# Substitutions in a nanobody against a TIGR01244 family phosphatase

The target is a TIGR01244 family phosphatase from Betaproteobacteria: MNFPHRWLTEKLAIAGQITPNELAEIEQAGIKSVICNRPDGEGGHQQPTAEELRAAAAALNIQFAYLPISPFGGTPAQAIQLGNLMESMPAPMLVFCASGGRSMGLIGLASQLGHKLPT

The starting binder is a nanobody, numbered sequentially along its chain: EVQLVESGGGLVQPGRSLTLSCAASGFTISDYTMGWYRQAPGKQRELVAAIKDYAAEYADSVKGRFTISRDNAKNSIYLQMNSLRPEDTALYYCAAAKENLQRTSVYWGQGTQVTVSS

This is the structural model for those sequences.
């Protein structure tokens, strides 16, 4: 994938904001699920909406979930929601926000609460 | 040393206005998402407003009454609170967040009390 990303496990990656065009690279990398942690409108007009990304993912048979979290951090309830998504959605998966760090933090909290990460 | 220092809180009557200020030191706010949270007694801390670049977001309960702004030259953000209600009574916190693939930095102020009462 030619956009900035980081693999946390063999089956779990984080990234910053992705575009509909980058979903083709995500599919070619073998990723089966994408989870969006970035609220719509956060980055203004240049930010693709979750629905634009969902439509592009659907066209490539990539499952898509929208779980927006505050740039200042997620709650334990949101970490439980993310943990459930990571356990139920097909791996490998990509979790993204504006720059990836927020998603990484929520993944860490989900793991601390006992959720299994895709491996 | 990173600091966020809130000011401008106080006791006001319903329907009046207040302006909260948050001065940042130890970092430059232009690269950060800046925001205001509040926590009323017995309630969870909730996001009130956030701003990154030129995009602002608001909680539904404050839309049309509150305005967040930033002044990069003063390294500060503001919250203009109009038409204050008793339900706006809370401790108001300034927050700053920046993330990348390697780190997340989140800073919090100590808070400034706003009390809306007759």
């Amino acid at each position: 994938m030619n956009f900035p990303h980081r693999w946390l496990t063999e089956k779990l990656a984080i990234a910053g904001q992705i575009t509909p065009n980058e979903l083709a690279e995500i599919e070619q990398a073998g990723i089966k699920s994408v989870i969006c942690n970035r609220p719509d409108g956060e980055g203004g007009h240049q930010q693709p909406t979750a629905e634009e990304l969902r439509a592009a993912a659907a066209a490539l048979n990539i499952q898509f979930a929208y779980l927006p979290i505050s740039p200042f951090g997620g709650t334990p309830a949101q970490a439980i929601q993310l943990g459930n998504l990571m356990e139920s959605m097909p791996a490998p998966m990509l979790v993204f926000c504006a720059s990836g760090g927020r998603s990484m933090g929520l993944i860490g909290l989900a793991s601390q609460l006992g959720h299994k990460l895709p491996t | 040393e990173v600091q966020l220092v809130e000011s401008g809180g106080g006791l006001v009557q319903p329907g009046r206005s207040l302006t909260l200020s948050c001065a940042a030191s130890g970092f430059t706010i232009s690269d950060y998402t800046m925001g205001w949270y509040r926590q009323a007694p017995g309630k969870q801390r909730e996001l009130v407003a956030a701003i990154k670049d030129y995009a602002a977001e608001y909680a539904d309960s404050v839309k049309g009454r509150f305005t967040i702004s930033r002044d990069n030259a003063k390294n500060s953000i503001y919250l203009q609170m109009n038409s204050l209600r008793p339900e706006d009574t809370a401790l108001y916190y300034c927050a700053a967040a920046k993330e990348n693939l390697q780190r997340t930095s989140v800073y919090w102020g100590q808070g400034t009390q706003v009390t809306v009462s007759s």

All structures and binding effects described here are computed predictions rather than laboratory measurements.

1. Ala95 to Arg, in the binder's CDR3 loop, is predicted to strongly disfavor binding. In the starting design, the alanine's methyl group rests against the ring of target Phe72. With arginine there, the binder has no reliable placement on the target, so the explanation is an inference: a long, charged side chain probably cannot fit where a methyl meets an aromatic ring. The starting design remains the running best.

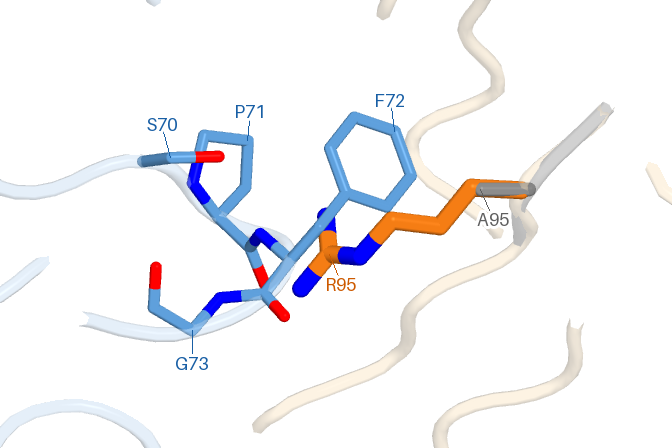
Ala95 to Arg, overlaid on the earlier pose, with the old side chain in gray, the new one in orange and target Ser70, Pro71, Phe72 and Gly73 in blue. The close-ups each come from a single predicted structure, whose polar contacts are dashed; only those that persist from model to model count as bonds in the text.

2. Predicted binding under Ala55 to Gly, in CDR2, is preserved. The alanine only grazes target Gly41, Glu42 and Gly44, and the glycine makes no lasting contact. Elsewhere, binder Tyr54 settles against target Gly43, and binder Thr104 gains a hydrogen bond to the backbone of target Arg102. These shifts bring no net advantage, and the substitution is not carried forward.

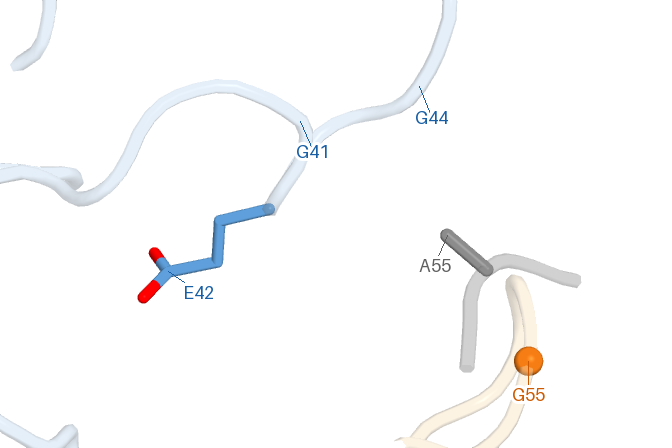
Ala55 to Gly, with target Gly41, Glu42 and Gly44.

3. Leu101 to Tyr, applied to CDR3, is expected to yield a much looser binder. The leucine nestles among target Pro4, His5, Ile14 and Ala15, while its backbone hydrogen bonds to target Arg6. The tyrosine design finds no convincing bound arrangement. A site that suits a branched aliphatic side chain may be unable to take a longer, rigid ring with a polar tip. Leucine stays.

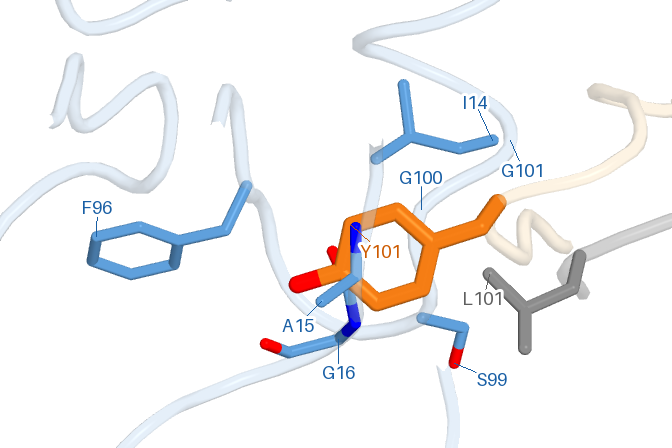
Leu101 to Tyr, overlaid on the earlier pose, with target residues including Ile14, Ala15, Gly16 and Phe96.

4. Ala97 to His, in CDR3, strongly disfavors modelled binding. Like binder Ala95, this alanine lies against target Phe72. Small side chains can form the floor of a hollow for a protruding ring, and an imidazole may fill the space that ring needs. The new complex is too uncertain to confirm this, and the running best is unchanged.

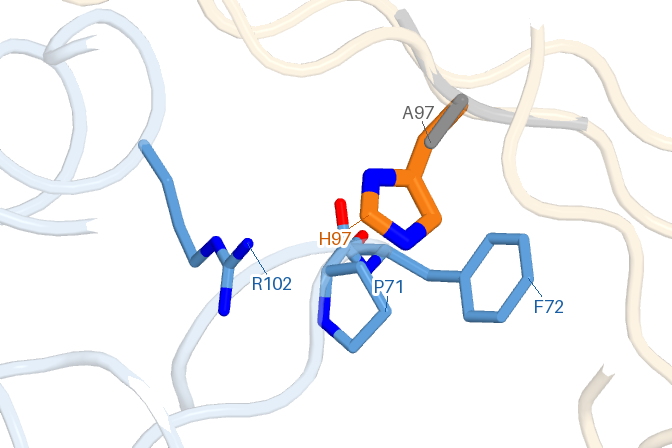
Ala97 to His, overlaid on the earlier pose, with target Pro71, Phe72 and Arg102.

5. Computed binding under Ala97 to Tyr is severely impaired. Two aromatic rings can stack favorably, but only when there is room for both. Here the alanine's contact with target Phe72 gives way to a complex with no dependable geometry, which suggests that space matters more than aromatic character. Alanine is kept.

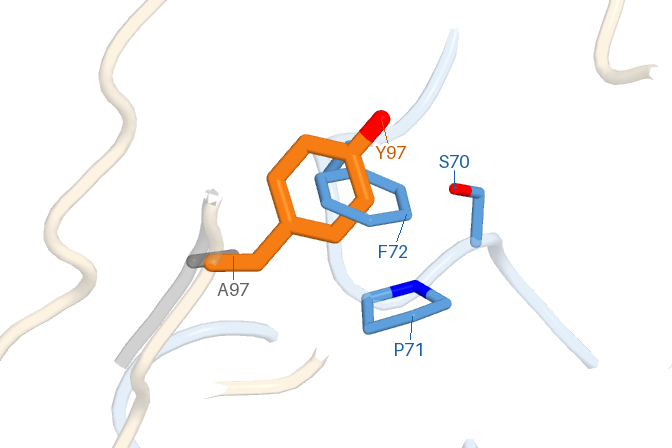
Ala97 to Tyr, overlaid on the earlier pose, with target Ser70, Pro71 and Phe72.

6. Gly35 to Gln, applied to CDR1, is predicted to yield a far looser binder. The glycine makes only light contact with target Phe72, yet the glutamine design cannot be placed with confidence. Glycine may be useful here for the room it leaves, since a side chain could crowd the target's ring. The substitution is dropped.

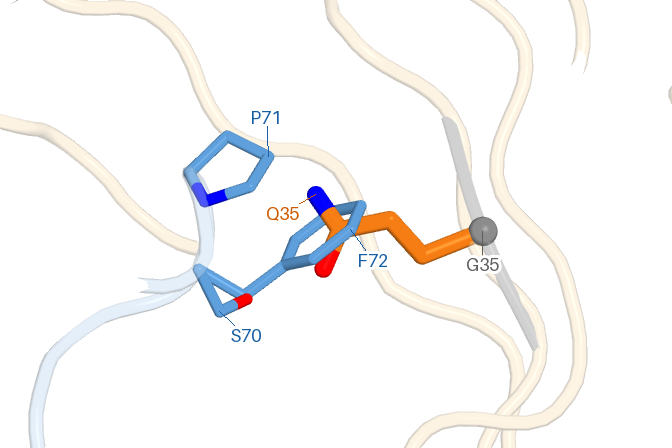
Gly35 to Gln, overlaid on the earlier pose, with target Ser70, Pro71 and Phe72.

7. Ala56 to Thr, in CDR2, disfavors predicted binding. The alanine has no consistent contact with the target, and the threonine design has no well-defined bound position, so contacts do not explain the loss. One possibility is that a beta-branched side chain alters the shape of the loop. The running best keeps Ala56.

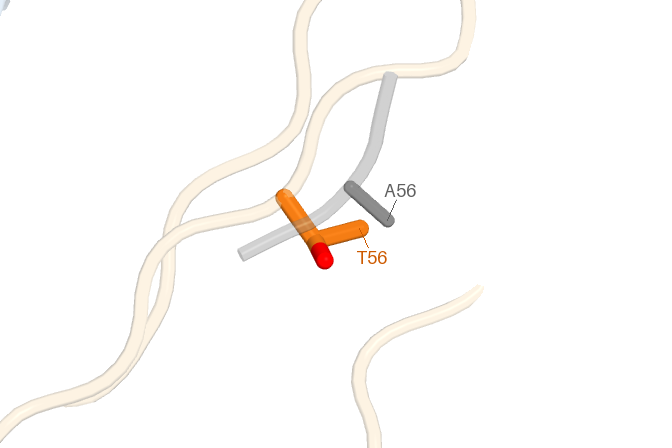
Ala56 to Thr, with no target residue near enough to be drawn.

8. Binding under Ala97 to Glu is expected to be greatly impaired. The methyl that meets target Phe72 becomes a longer, acidic side chain, and again no trustworthy complex emerges. Burying a charge beside the ring would be costly, but histidine, tyrosine and glutamate all fare badly here, so size is the likeliest shared cause. The starting design is still the running best.

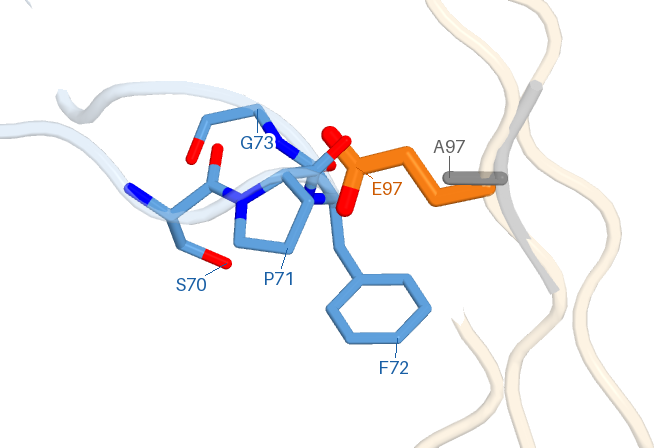
Ala97 to Glu, overlaid on the earlier pose, with target Ser70, Pro71, Phe72 and Gly73.

9. Arg103 to Gly, applied to CDR3, yields a tighter binder in the prediction. Both residues only brush target Gly101 and Met104. The new contact appears next door, where binder Gln102 gains a hydrogen bond to target Arg6. Glycine's flexibility may let the loop adjust, and removing a positive charge may help at a site that includes target Arg6 and Arg102. This design becomes the running best.

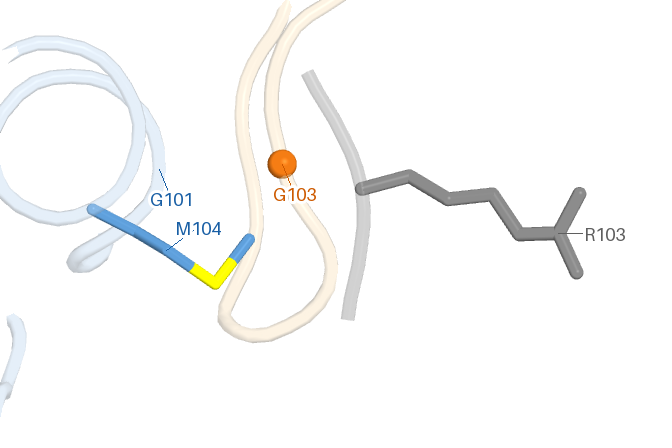
Arg103 to Gly, with target Gly101 and Met104.

10. Thr104 to Leu, in CDR3, favors computed binding. In the running best, the threonine sits against target Gly101, whereas the leucine lies against target Arg102. Binder Glu99 also gains a hydrogen bond to the backbone of target Gly100. Arginine has a hydrocarbon stem beneath its charged tip, which plausibly gives the longer, nonpolar leucine a surface to cover. Leu104 is carried forward with Gly103.

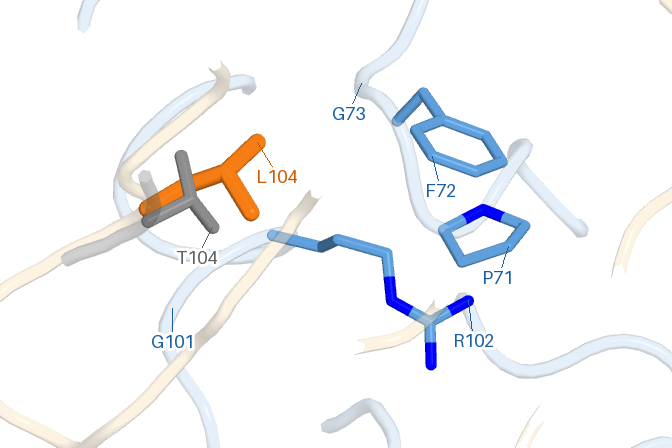
Thr104 to Leu, with target Pro71, Phe72, Gly73, Gly101 and Arg102.

11. Modelled binding under Leu101 to Gln is impaired. The residue's backbone still hydrogen bonds to target Arg6, but its packing against target Pro4, His5, Ile14 and Ala15 disappears. This separates the position's two roles and suggests that the nonpolar side chain contributes something the backbone bond cannot replace. Leucine is retained.

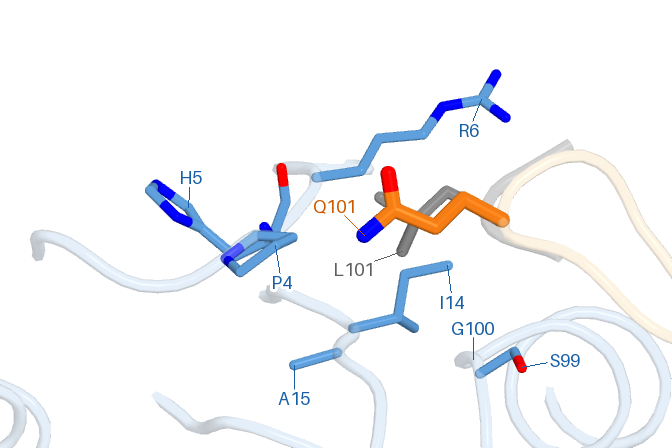
Leu101 to Gln, with target residues including Pro4, His5, Arg6, Ile14 and Ala15.

12. Glu99 to Asp, applied to CDR3, is predicted to yield a looser binder. The glutamate hydrogen bonds to the backbone of target Ser99, Gly100, Gly101 and Arg102, and forms a salt bridge with that arginine. Aspartate keeps the salt bridge but loses the bonds to target Ser99 and Gly100, along with packing against target Ala98 and Arg102. The charge is the same, so the likely problem is reach: aspartate is one methylene shorter. The binder keeps Glu99.

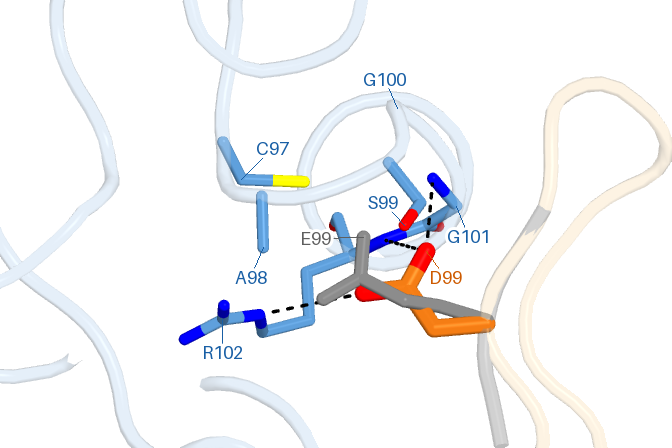
Glu99 to Asp, with the target stretch from Cys97 to Arg102.

13. Gln102 to Trp, in CDR3, has a neutral influence on predicted binding. The glutamine hydrogen bonds to target Arg6, while the tryptophan leans against that same residue. Aromatic rings often pair well with arginine, and here the packing seems to make up for the lost bond. With no clear gain, the running best stands.

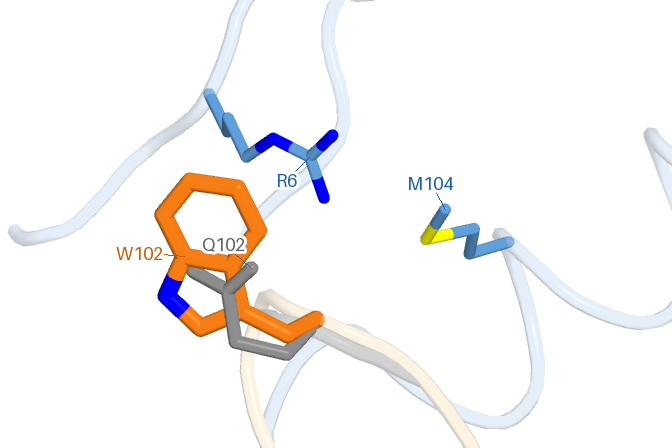
Gln102 to Trp, with target Arg6 and Met104.

14. Computed binding under Leu101 to Asp is severely impaired. Both the packing against target Pro4, His5, Ile14 and Ala15 and the backbone hydrogen bond are lost, leaving only glancing contacts with target Arg6, Ser99 and Met104. A short, charged side chain probably gains too little in this largely nonpolar site to pay for shedding its water. Leucine stays.

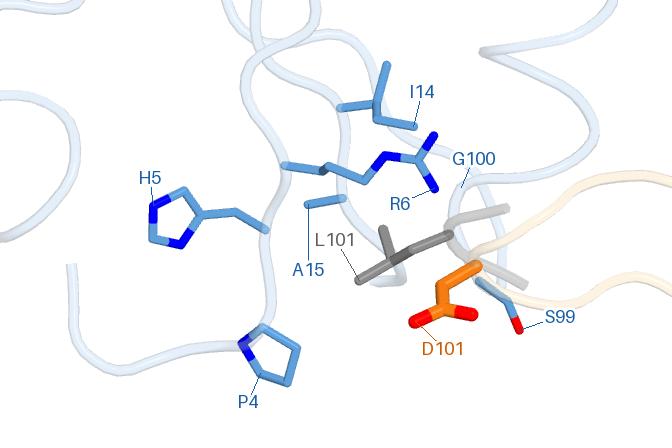
Leu101 to Asp, with target residues including Pro4, His5, Arg6, Ile14 and Ala15.

15. Gln102 to Tyr yields a binder predicted to be about equivalent to the running best. As with tryptophan, a hydrogen bond to target Arg6 is exchanged for packing against it. The position appears to accept either way of engaging the arginine, and glutamine remains in place.

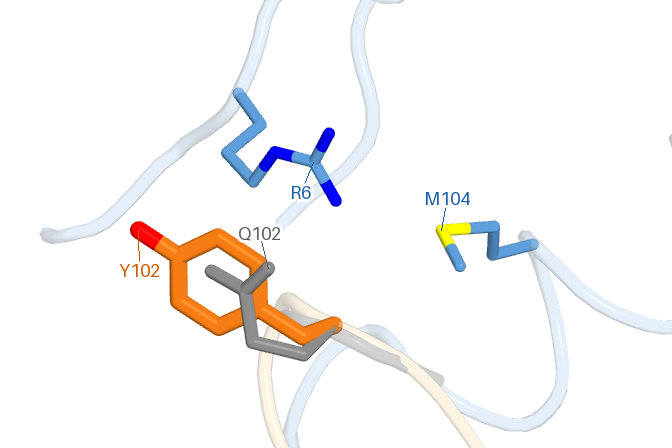
Gln102 to Tyr, with target Arg6 and Met104.

16. Met34 to Trp, in CDR1, has little influence on modelled binding. Old and new residues alike only skim target Phe72. Neighboring side chains in a beta strand point in opposite directions, which may explain why bulk is tolerated here but not at binder position 35. The substitution is not kept.

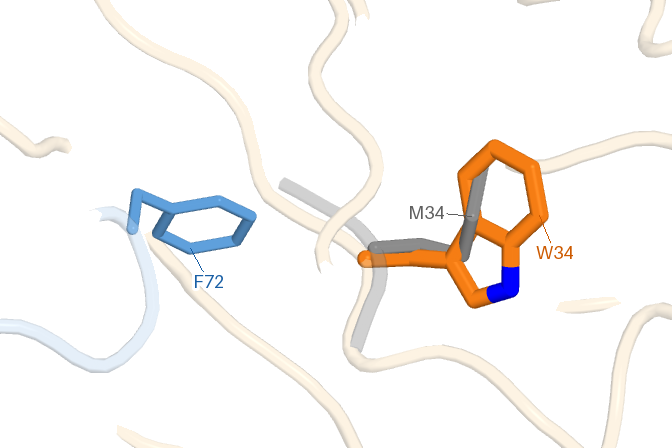
Met34 to Trp, with target Phe72.

17. Predicted binding under Glu57 to Asn, in CDR2, is improved. The glutamate lightly touches target Gly41, and the asparagine lightly touches both Gly41 and Glu42. Such faint contacts do not explain the gain by themselves, though removing a negative charge near target Glu42 may relieve repulsion. This design becomes the running best.

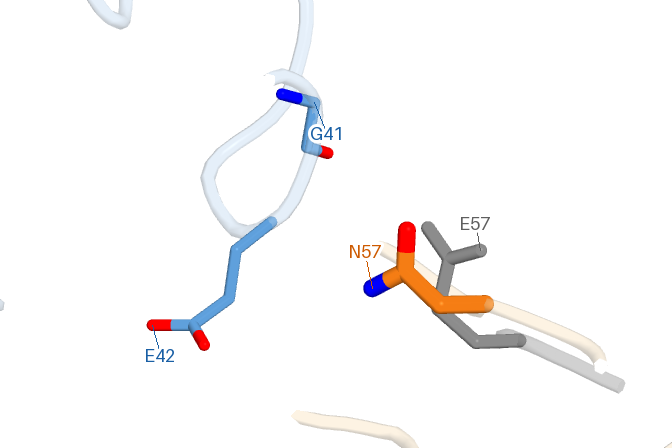
Glu57 to Asn, with target Gly41 and Glu42.

The best design overall combines Glu57 to Asn, Arg103 to Gly and Thr104 to Leu. It is predicted to bind far better than the starting design, and its interface is modelled with confidence.

Its sequence is: EVQLVESGGGLVQPGRSLTLSCAASGFTISDYTMGWYRQAPGKQRELVAAIKDYAANYADSVKGRFTISRDNAKNSIYLQMNSLRPEDTALYYCAAAKENLQGLSVYWGQGTQVTVSS

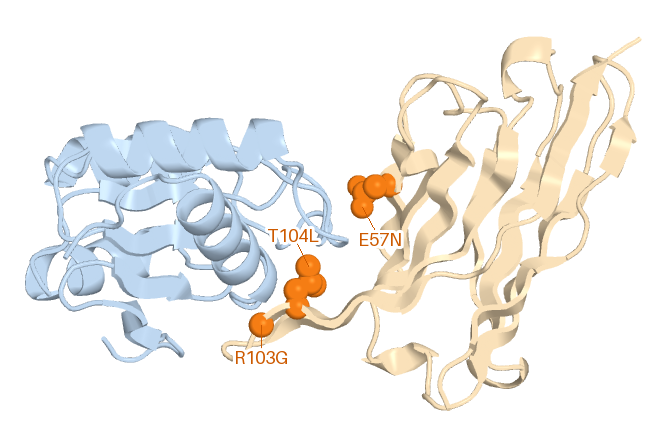
The whole final complex, with the target in pale blue, the binder in pale orange and the side chains that differ from the start as orange spheres.

What does this target want from a binder? The predictions first favor a hollow for target Phe72. In the final design, binder Thr33, Tyr37, Leu47, Ala50, Ala95, Ala97 and Val106 surround that residue, with Thr33 also meeting target Pro71 and Tyr37 hydrogen bonding to target Ser70. Small residues are favored at binder positions 35, 95 and 97, where every larger replacement tried brings a large predicted loss.

They also favor two anchors in CDR3. Binder Glu99 has the length to bond along the target backbone from Ser99 to Gly101 while pairing with target Arg102, and binder Asn100 adds a backbone bond to target Gly101. Binder Leu101 supplies an aliphatic side chain for the site around target Pro4, His5, Ile14 and Ala15. The predictions argue against shortening the glutamate, or replacing the leucine with tyrosine, glutamine or aspartate.

Around these anchors, the predictions prefer glycine to arginine at binder position 103, leucine to threonine at 104, and neutral asparagine to glutamate at 57. Binder position 102 accepts glutamine, tryptophan or tyrosine against target Arg6, and positions 34 and 55 tolerate the substitutions tried. Threonine is disfavored at binder position 56, even though the alanine there makes no lasting contact with the target.